The target is a PIN domain-containing protein from Sulfolobaceae.

Target sequence: MRKYILDANIIFQFFSGSPNVKKYLLNNDEKFVNAVNLSEFAYHYARKFGLRASSVKLNYLLTFINLVEIDKTLAEIASKIRLKYNLSLDDSFLIATAEVIEGIVVASDHELAERTAKDYNVEFIL

Starting minibinder sequence: QPEKEALLELLRELFAAAASAIRQAKRYSRSGEDGEAVYREYVSLAQEIIENIRQAARSIPFRESELREYNRKMSEALRELAKV

A model of the two together, with the target as the first chain:
Amino acid sequence: MRKYILDANIIFQFFSGSPNVKKYLLNNDEKFVNAVNLSEFAYHYARKFGLRASSVKLNYLLTFINLVEIDKTLAEIASKIRLKYNLSLDDSFLIATAEVIEGIVVASDHELAERTAKDYNVEFIL
Amino acid sequence: QPEKEALLELLRELFAAAASAIRQAKRYSRSGEDGEAVYREYVSLAQEIIENIRQAARSIPFRESELREYNRKMSEALRELAKV
């Protein structure tokens, strides 16, 4: 069984009904999201659909997705990754989470995948 | 079989989430106009979860007893949703 690391955009696509993303999330593999990326999802969802809708979706999501909390180890790893690849804060935490969990990043961003795939397991969803 | 057991666990979690959404919809069904938006949101969520249950279940090689339990839980969820 594989361990997938999710970003905000993938979670947004899940709630938008993307068949490809639903296959990744409604299976027997383990799924993880860190608190930074979860916050980014919740923010974007709330901007479009309101705070209550965002809270409802977030609570539902966490019934079957594992939350990775931010600690000092994850923060230090994210800092190093941000420097090495010149990434945004949320992308640096995404990759750092994949390192700690020993998981596969589910990417919808070609640029992130291109910058990091030499050193990290990244699967691109079309 | 670990893969099948993980899928059965996912279904259990999704059924619990659907039941929770239905309970929330029932709480707001008589709350006036301010509660109407909340009610509709939870009904929509319950419908979404039920569809996700159906999708996840399509790949499960159910034994006869597991299929009966699945059908029982699905029938209960649909009956409770119809009450809201």

All structures and binding effects described here are predicted by computation, and none has been measured.

The Q55D mutation appears to be neutral for predicted binding. On the binder's second helix, Q55 lies against target K22 and L26, whereas the shorter aspartate forms a salt bridge with K22 and leaves L26. The new charge pair may simply offset the lost packing. The starting design is retained.

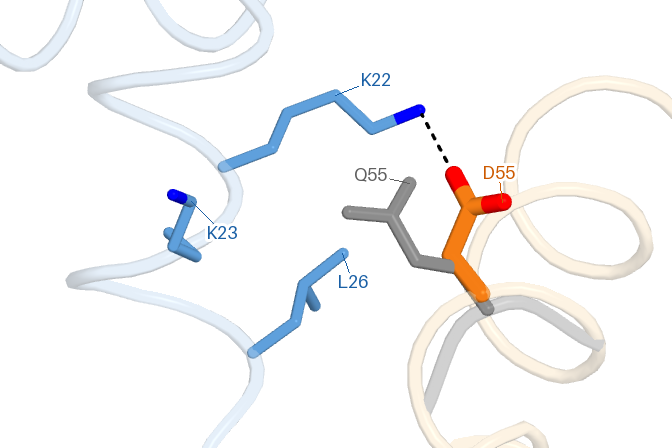
Q55D beside target K22, K23 and L26, with the old side chain in gray, the new one in orange and target residues in blue. These views use one predicted model apiece and draw its polar contacts as dashes; some don't hold up in repeat predictions, and the text doesn't count them.

In the E41S variant, predicted recognition of the target is far poorer than in the starting design. E41, on helix 2, rests against target A53. Serine may be too short to cover that spot, but the variant has no reliably modelled pose, so the cause is uncertain.

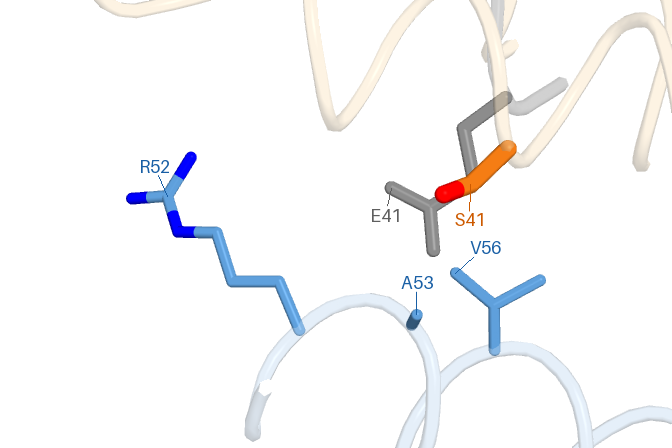
E41S with target R52, A53 and V56.

For S59Q, the computed verdict is stabilizing for binding. The serine on helix 2 has no lasting contact with the target. Glutamine reaches far enough to hydrogen-bond to the backbone of target L26 and lie against N27, which probably explains the gain. This variant becomes the best design so far.

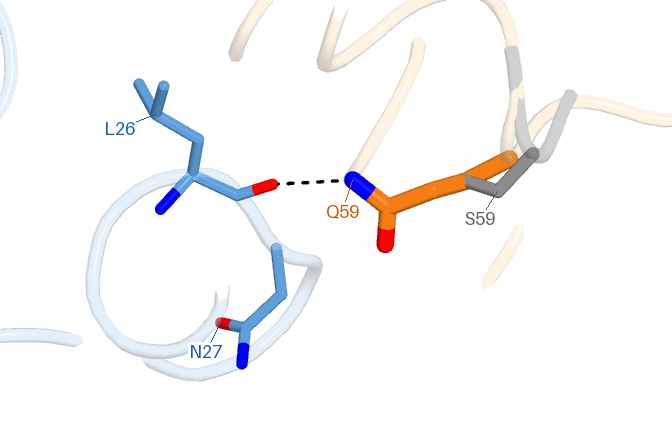
S59Q with target L26 and N27.

As for L7H, the binder is predicted to bind worse. L7, on helix 1, sits against target loop residues N27 and N28. Histidine keeps both contacts and adds hydrogen bonds to N28, including its backbone. Nearby, binder L10 gains contact with N27, while binder E3 loses N28. The new bonds may not repay the cost of removing water from a polar ring, and leucine stays.

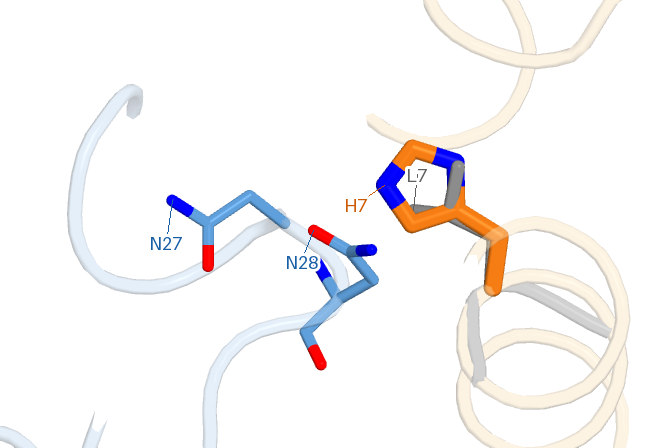
L7H with target N27 and N28.

Under A56L, the interface is expected to become much weaker. Like the alanine it replaces on helix 2, leucine only grazes target L26. Binder E48 gains contact with target F15, but on helix 1, L14 loses target Y60 and F64, and A17 loses target T63. This suggests that the binder shifts to accommodate leucine at the expense of packing elsewhere.

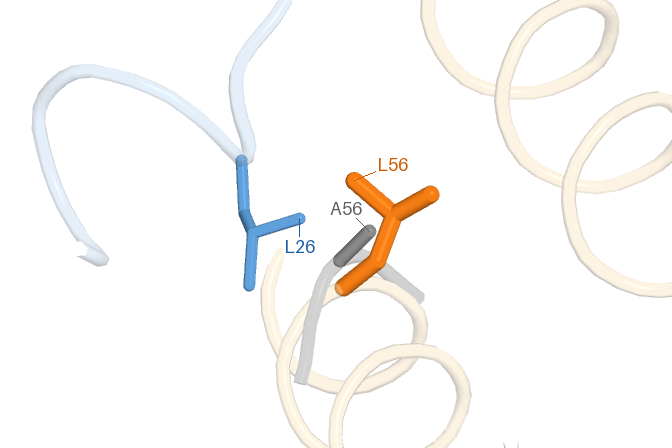
A56L with target L26.

In the predictions, Y42W appears to compromise binding severely. Y42, on helix 2, lies against target V56. The larger indole may not fit the space that tyrosine occupies, although no dependable pose is available to show this.

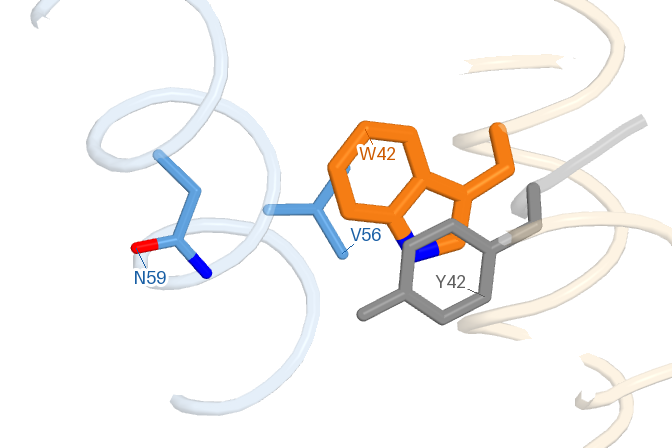
Y42W with target V56 and N59.

In the N52E variant, modelled recognition is far poorer than in the best design so far. N52, on helix 2, hydrogen-bonds to target K22 and Y60 and touches L26. Glutamate is longer, charged and unable to donate a hydrogen bond. Any of these differences could matter, since its placement cannot be modelled with confidence.

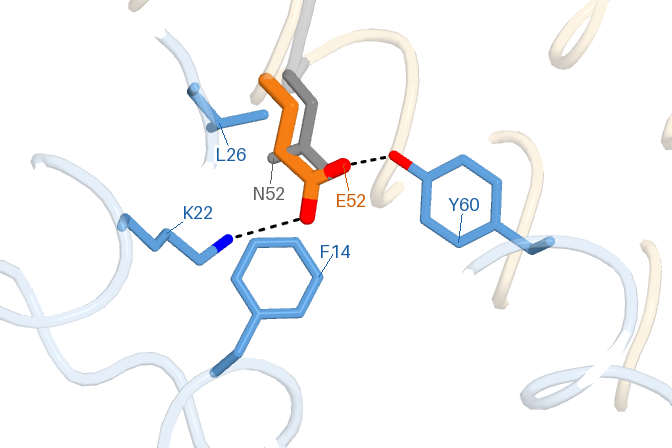
N52E with target F14, K22, L26 and Y60.

The computed verdict on A56V is strongly stabilizing for binding. Where alanine only brushes target L26, valine packs against it, though binder Q59 loses its contact with target N27. Given the result with leucine, the site seems to suit a compact, branched side chain that fills the gap without displacing its neighbours. A56V joins S59Q in the best design so far.

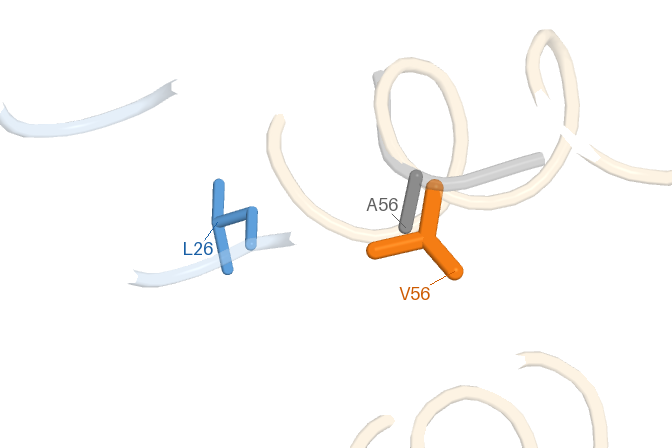
A56V with target L26.

With E48W, the binder ends up with much worse predicted binding. The salt bridge from this helix 2 position to target K57 gives way to aromatic packing against target F14, F15 and Y60. Other contacts appear, including a hydrogen bond from binder Q55 to target K22, but binder E3, A6 and L7 lose target N28, M1 and N27, respectively. The added packing apparently cannot make up for the lost charge pair and loop contacts.

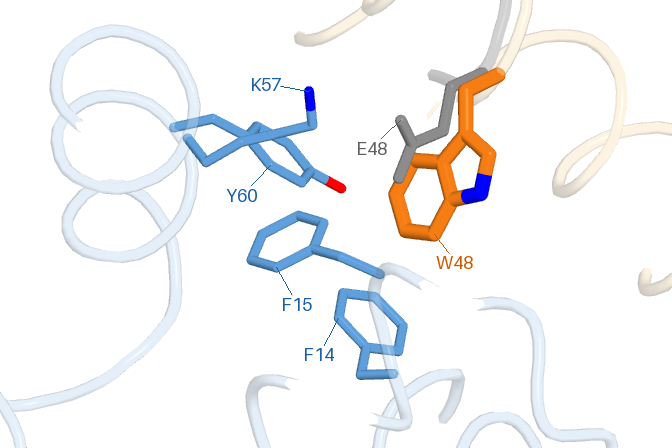
E48W with target F14, F15, K57 and Y60.

Under V38M, the modelled interface becomes neither stronger nor weaker. Both side chains rest against target R52 from helix 2, and the extra length of methionine finds no new partner. Valine is kept.

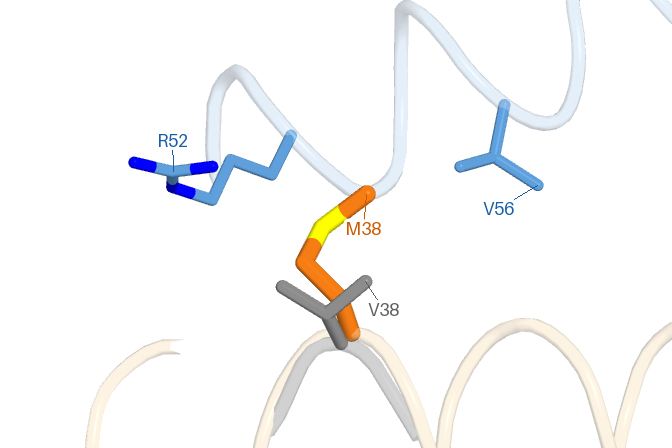
V38M with target R52 and V56.

By computation, E3L appears to impair binding greatly. Glutamate and leucine both touch target N28 from the start of helix 1, so the contacts do not explain the loss. One possibility is that a position beside this polar loop residue is better served by a polar side chain.

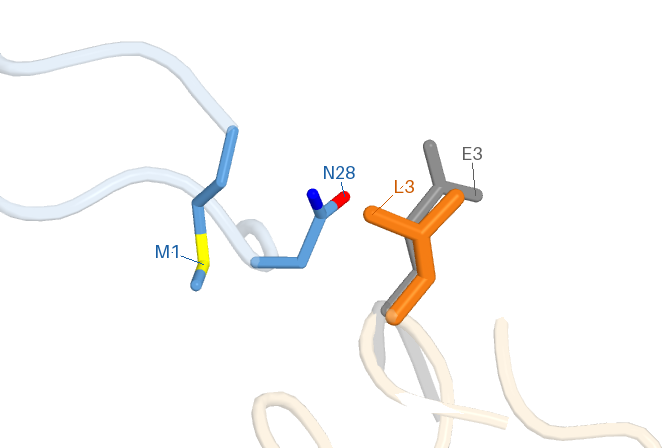
E3L with target M1 and N28.

In the A17M variant, predicted recognition falls far below that of the best design so far. Methionine keeps the contacts that alanine makes from helix 1 to target Y60 and T63. Binder L10 trades target F64 for N27 and binder E48 gains target F15, while binder E3 and A6 lose target N28 and M1. The added bulk plausibly pushes helix 1 out of position.

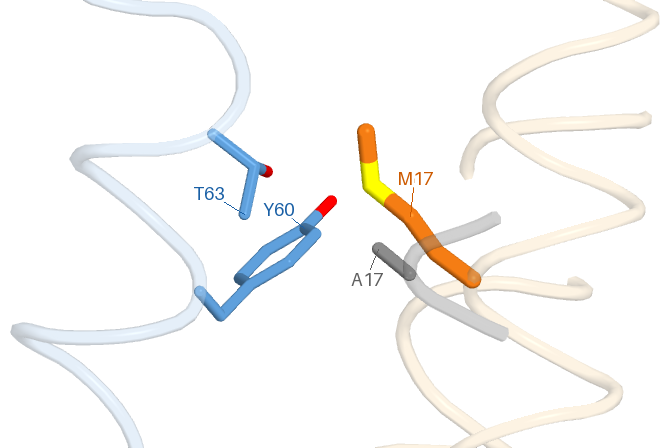
A17M with target Y60 and T63.

For E13K, the predicted effect on binding is stabilizing. Both residues lie against target F64 from helix 1, so the contacts alone give no reason. Lysine's longer aliphatic stem or its positive charge may suit the aromatic ring better than a carboxylate does. E13K is carried forward with S59Q and A56V.

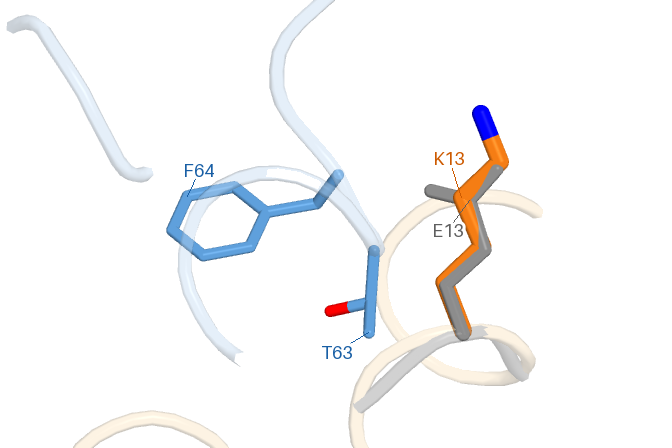
E13K with target T63 and F64.

As for L45M, the binder is expected to bind less well. L45, on helix 2, lies against target V56 and Y60, and methionine keeps both while also reaching K57. The branched leucine may fit more snugly, or the flexible methionine may cost more to hold in place. The mutation is set aside.

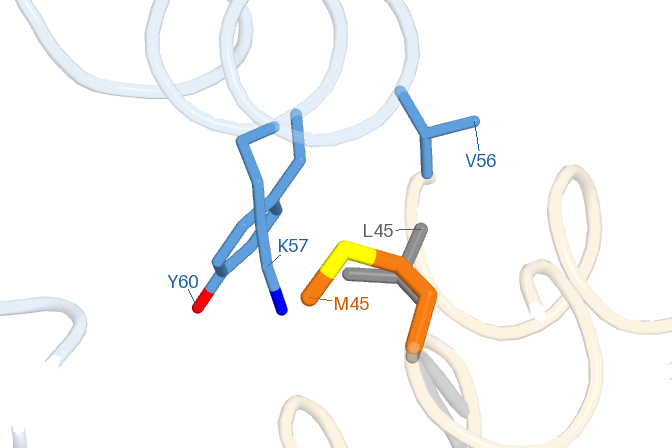
L45M with target V56, K57 and Y60.

Under Q47K, the predicted strength of the interface stays about the same. Neither residue makes a persistent contact with the target from this helix 2 position, which is probably why the added charge matters little. Glutamine remains.

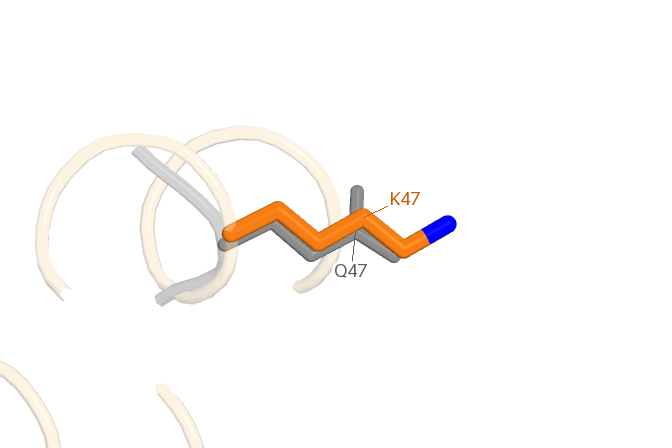
Q47K, with no target residue close enough to be drawn.

Tried again, now in the design carrying E13K, V38M appears neutral in the predictions. As before, methionine merely reproduces the contact of valine with target R52, and it is not adopted.

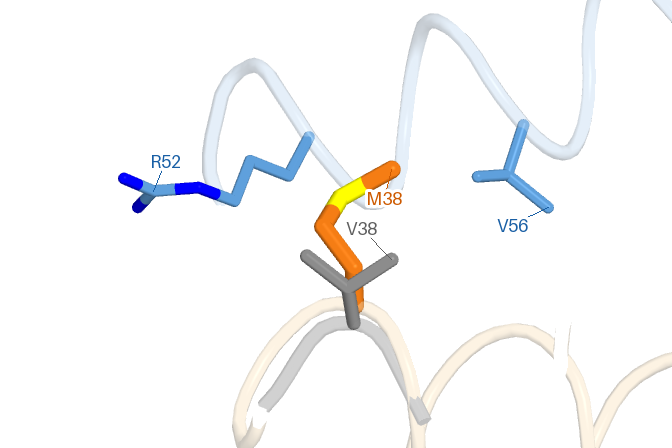
V38M with target R52 and V56.

In the E3K variant, computed recognition is about equal to that of the best design so far. Lysine touches target N28 as glutamate does. Since either charge is tolerated and leucine is not, polarity seems to matter more here than the sign of the charge. E3 is retained.

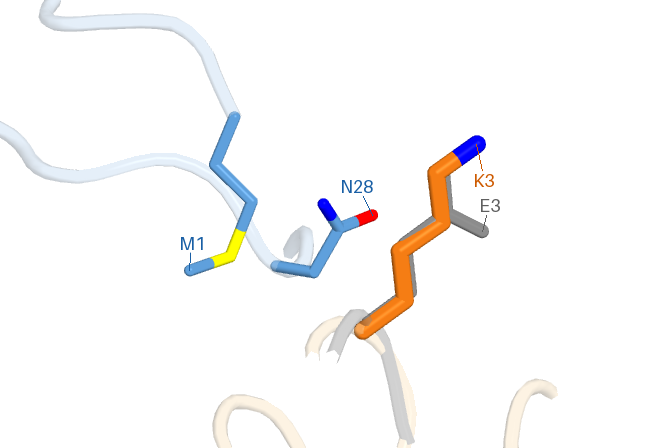
E3K with target M1 and N28.

For V38N, the computed verdict is neutral for binding. Asparagine keeps the contact with target R52 and adds a hydrogen bond to it, and binder A37 also comes against that arginine. The bond may do little more than replace bonds to water, and valine stays.

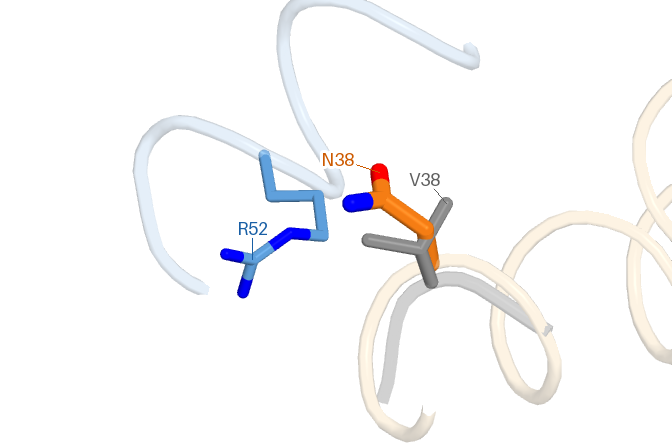
V38N with target R52.

The best design overall carries E13K, A56V and S59Q. It is predicted to bind far better than the starting design, and its interface is modelled with confidence.

Final sequence: QPEKEALLELLRKLFAAAASAIRQAKRYSRSGEDGEAVYREYVSLAQEIIENIRQVARQIPFRESELREYNRKMSEALRELAKV

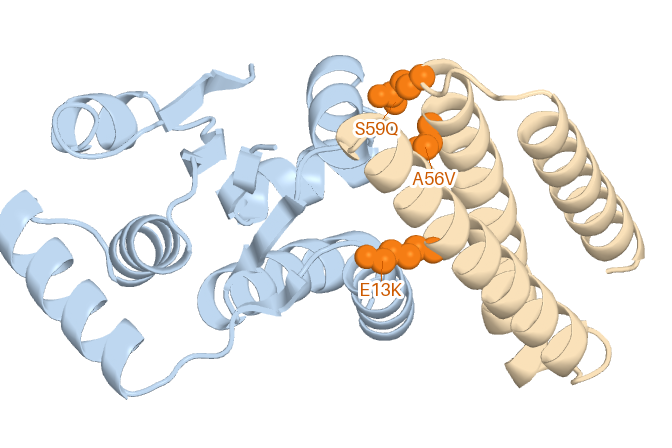
The whole final complex, with the target in pale blue, the binder in pale orange and the side chains that differ from the start as orange spheres.

The predictions favor a binder that lays two helices across the hydrophobic surface formed by target L26, V56, Y60 and F64. Binder L10, L14, Y42, L45 and I49 supply much of this cover, and close fit seems to count for more than bulk. Among the binder residues compared, the preferences are alanine at 17, tyrosine at 42, leucine at 45 and valine at 56, where alanine appears too small and leucine too large.

Around this core, they favor polar side chains of suitable reach: binder N52 bonding to target K22 and Y60, E48 pairing with target K57, Q59 reaching the backbone of target L26, E41 lying over target A53 and V56, and K13 beside target F64. At the target's N27 and N28 loop, the binder fares better with leucine than histidine at 7, and with either charge than with leucine at 3. Binder positions 38, 47 and 55 tolerate the mutations tried without benefiting from them.

The changes to avoid are oversized side chains at binder positions 17, 42, 48 and 56, shortening E41 to serine, and replacing the amide of N52 with glutamate. An added hydrogen bond, salt bridge or aromatic contact does not by itself improve predicted binding, particularly when existing packing is lost along the way.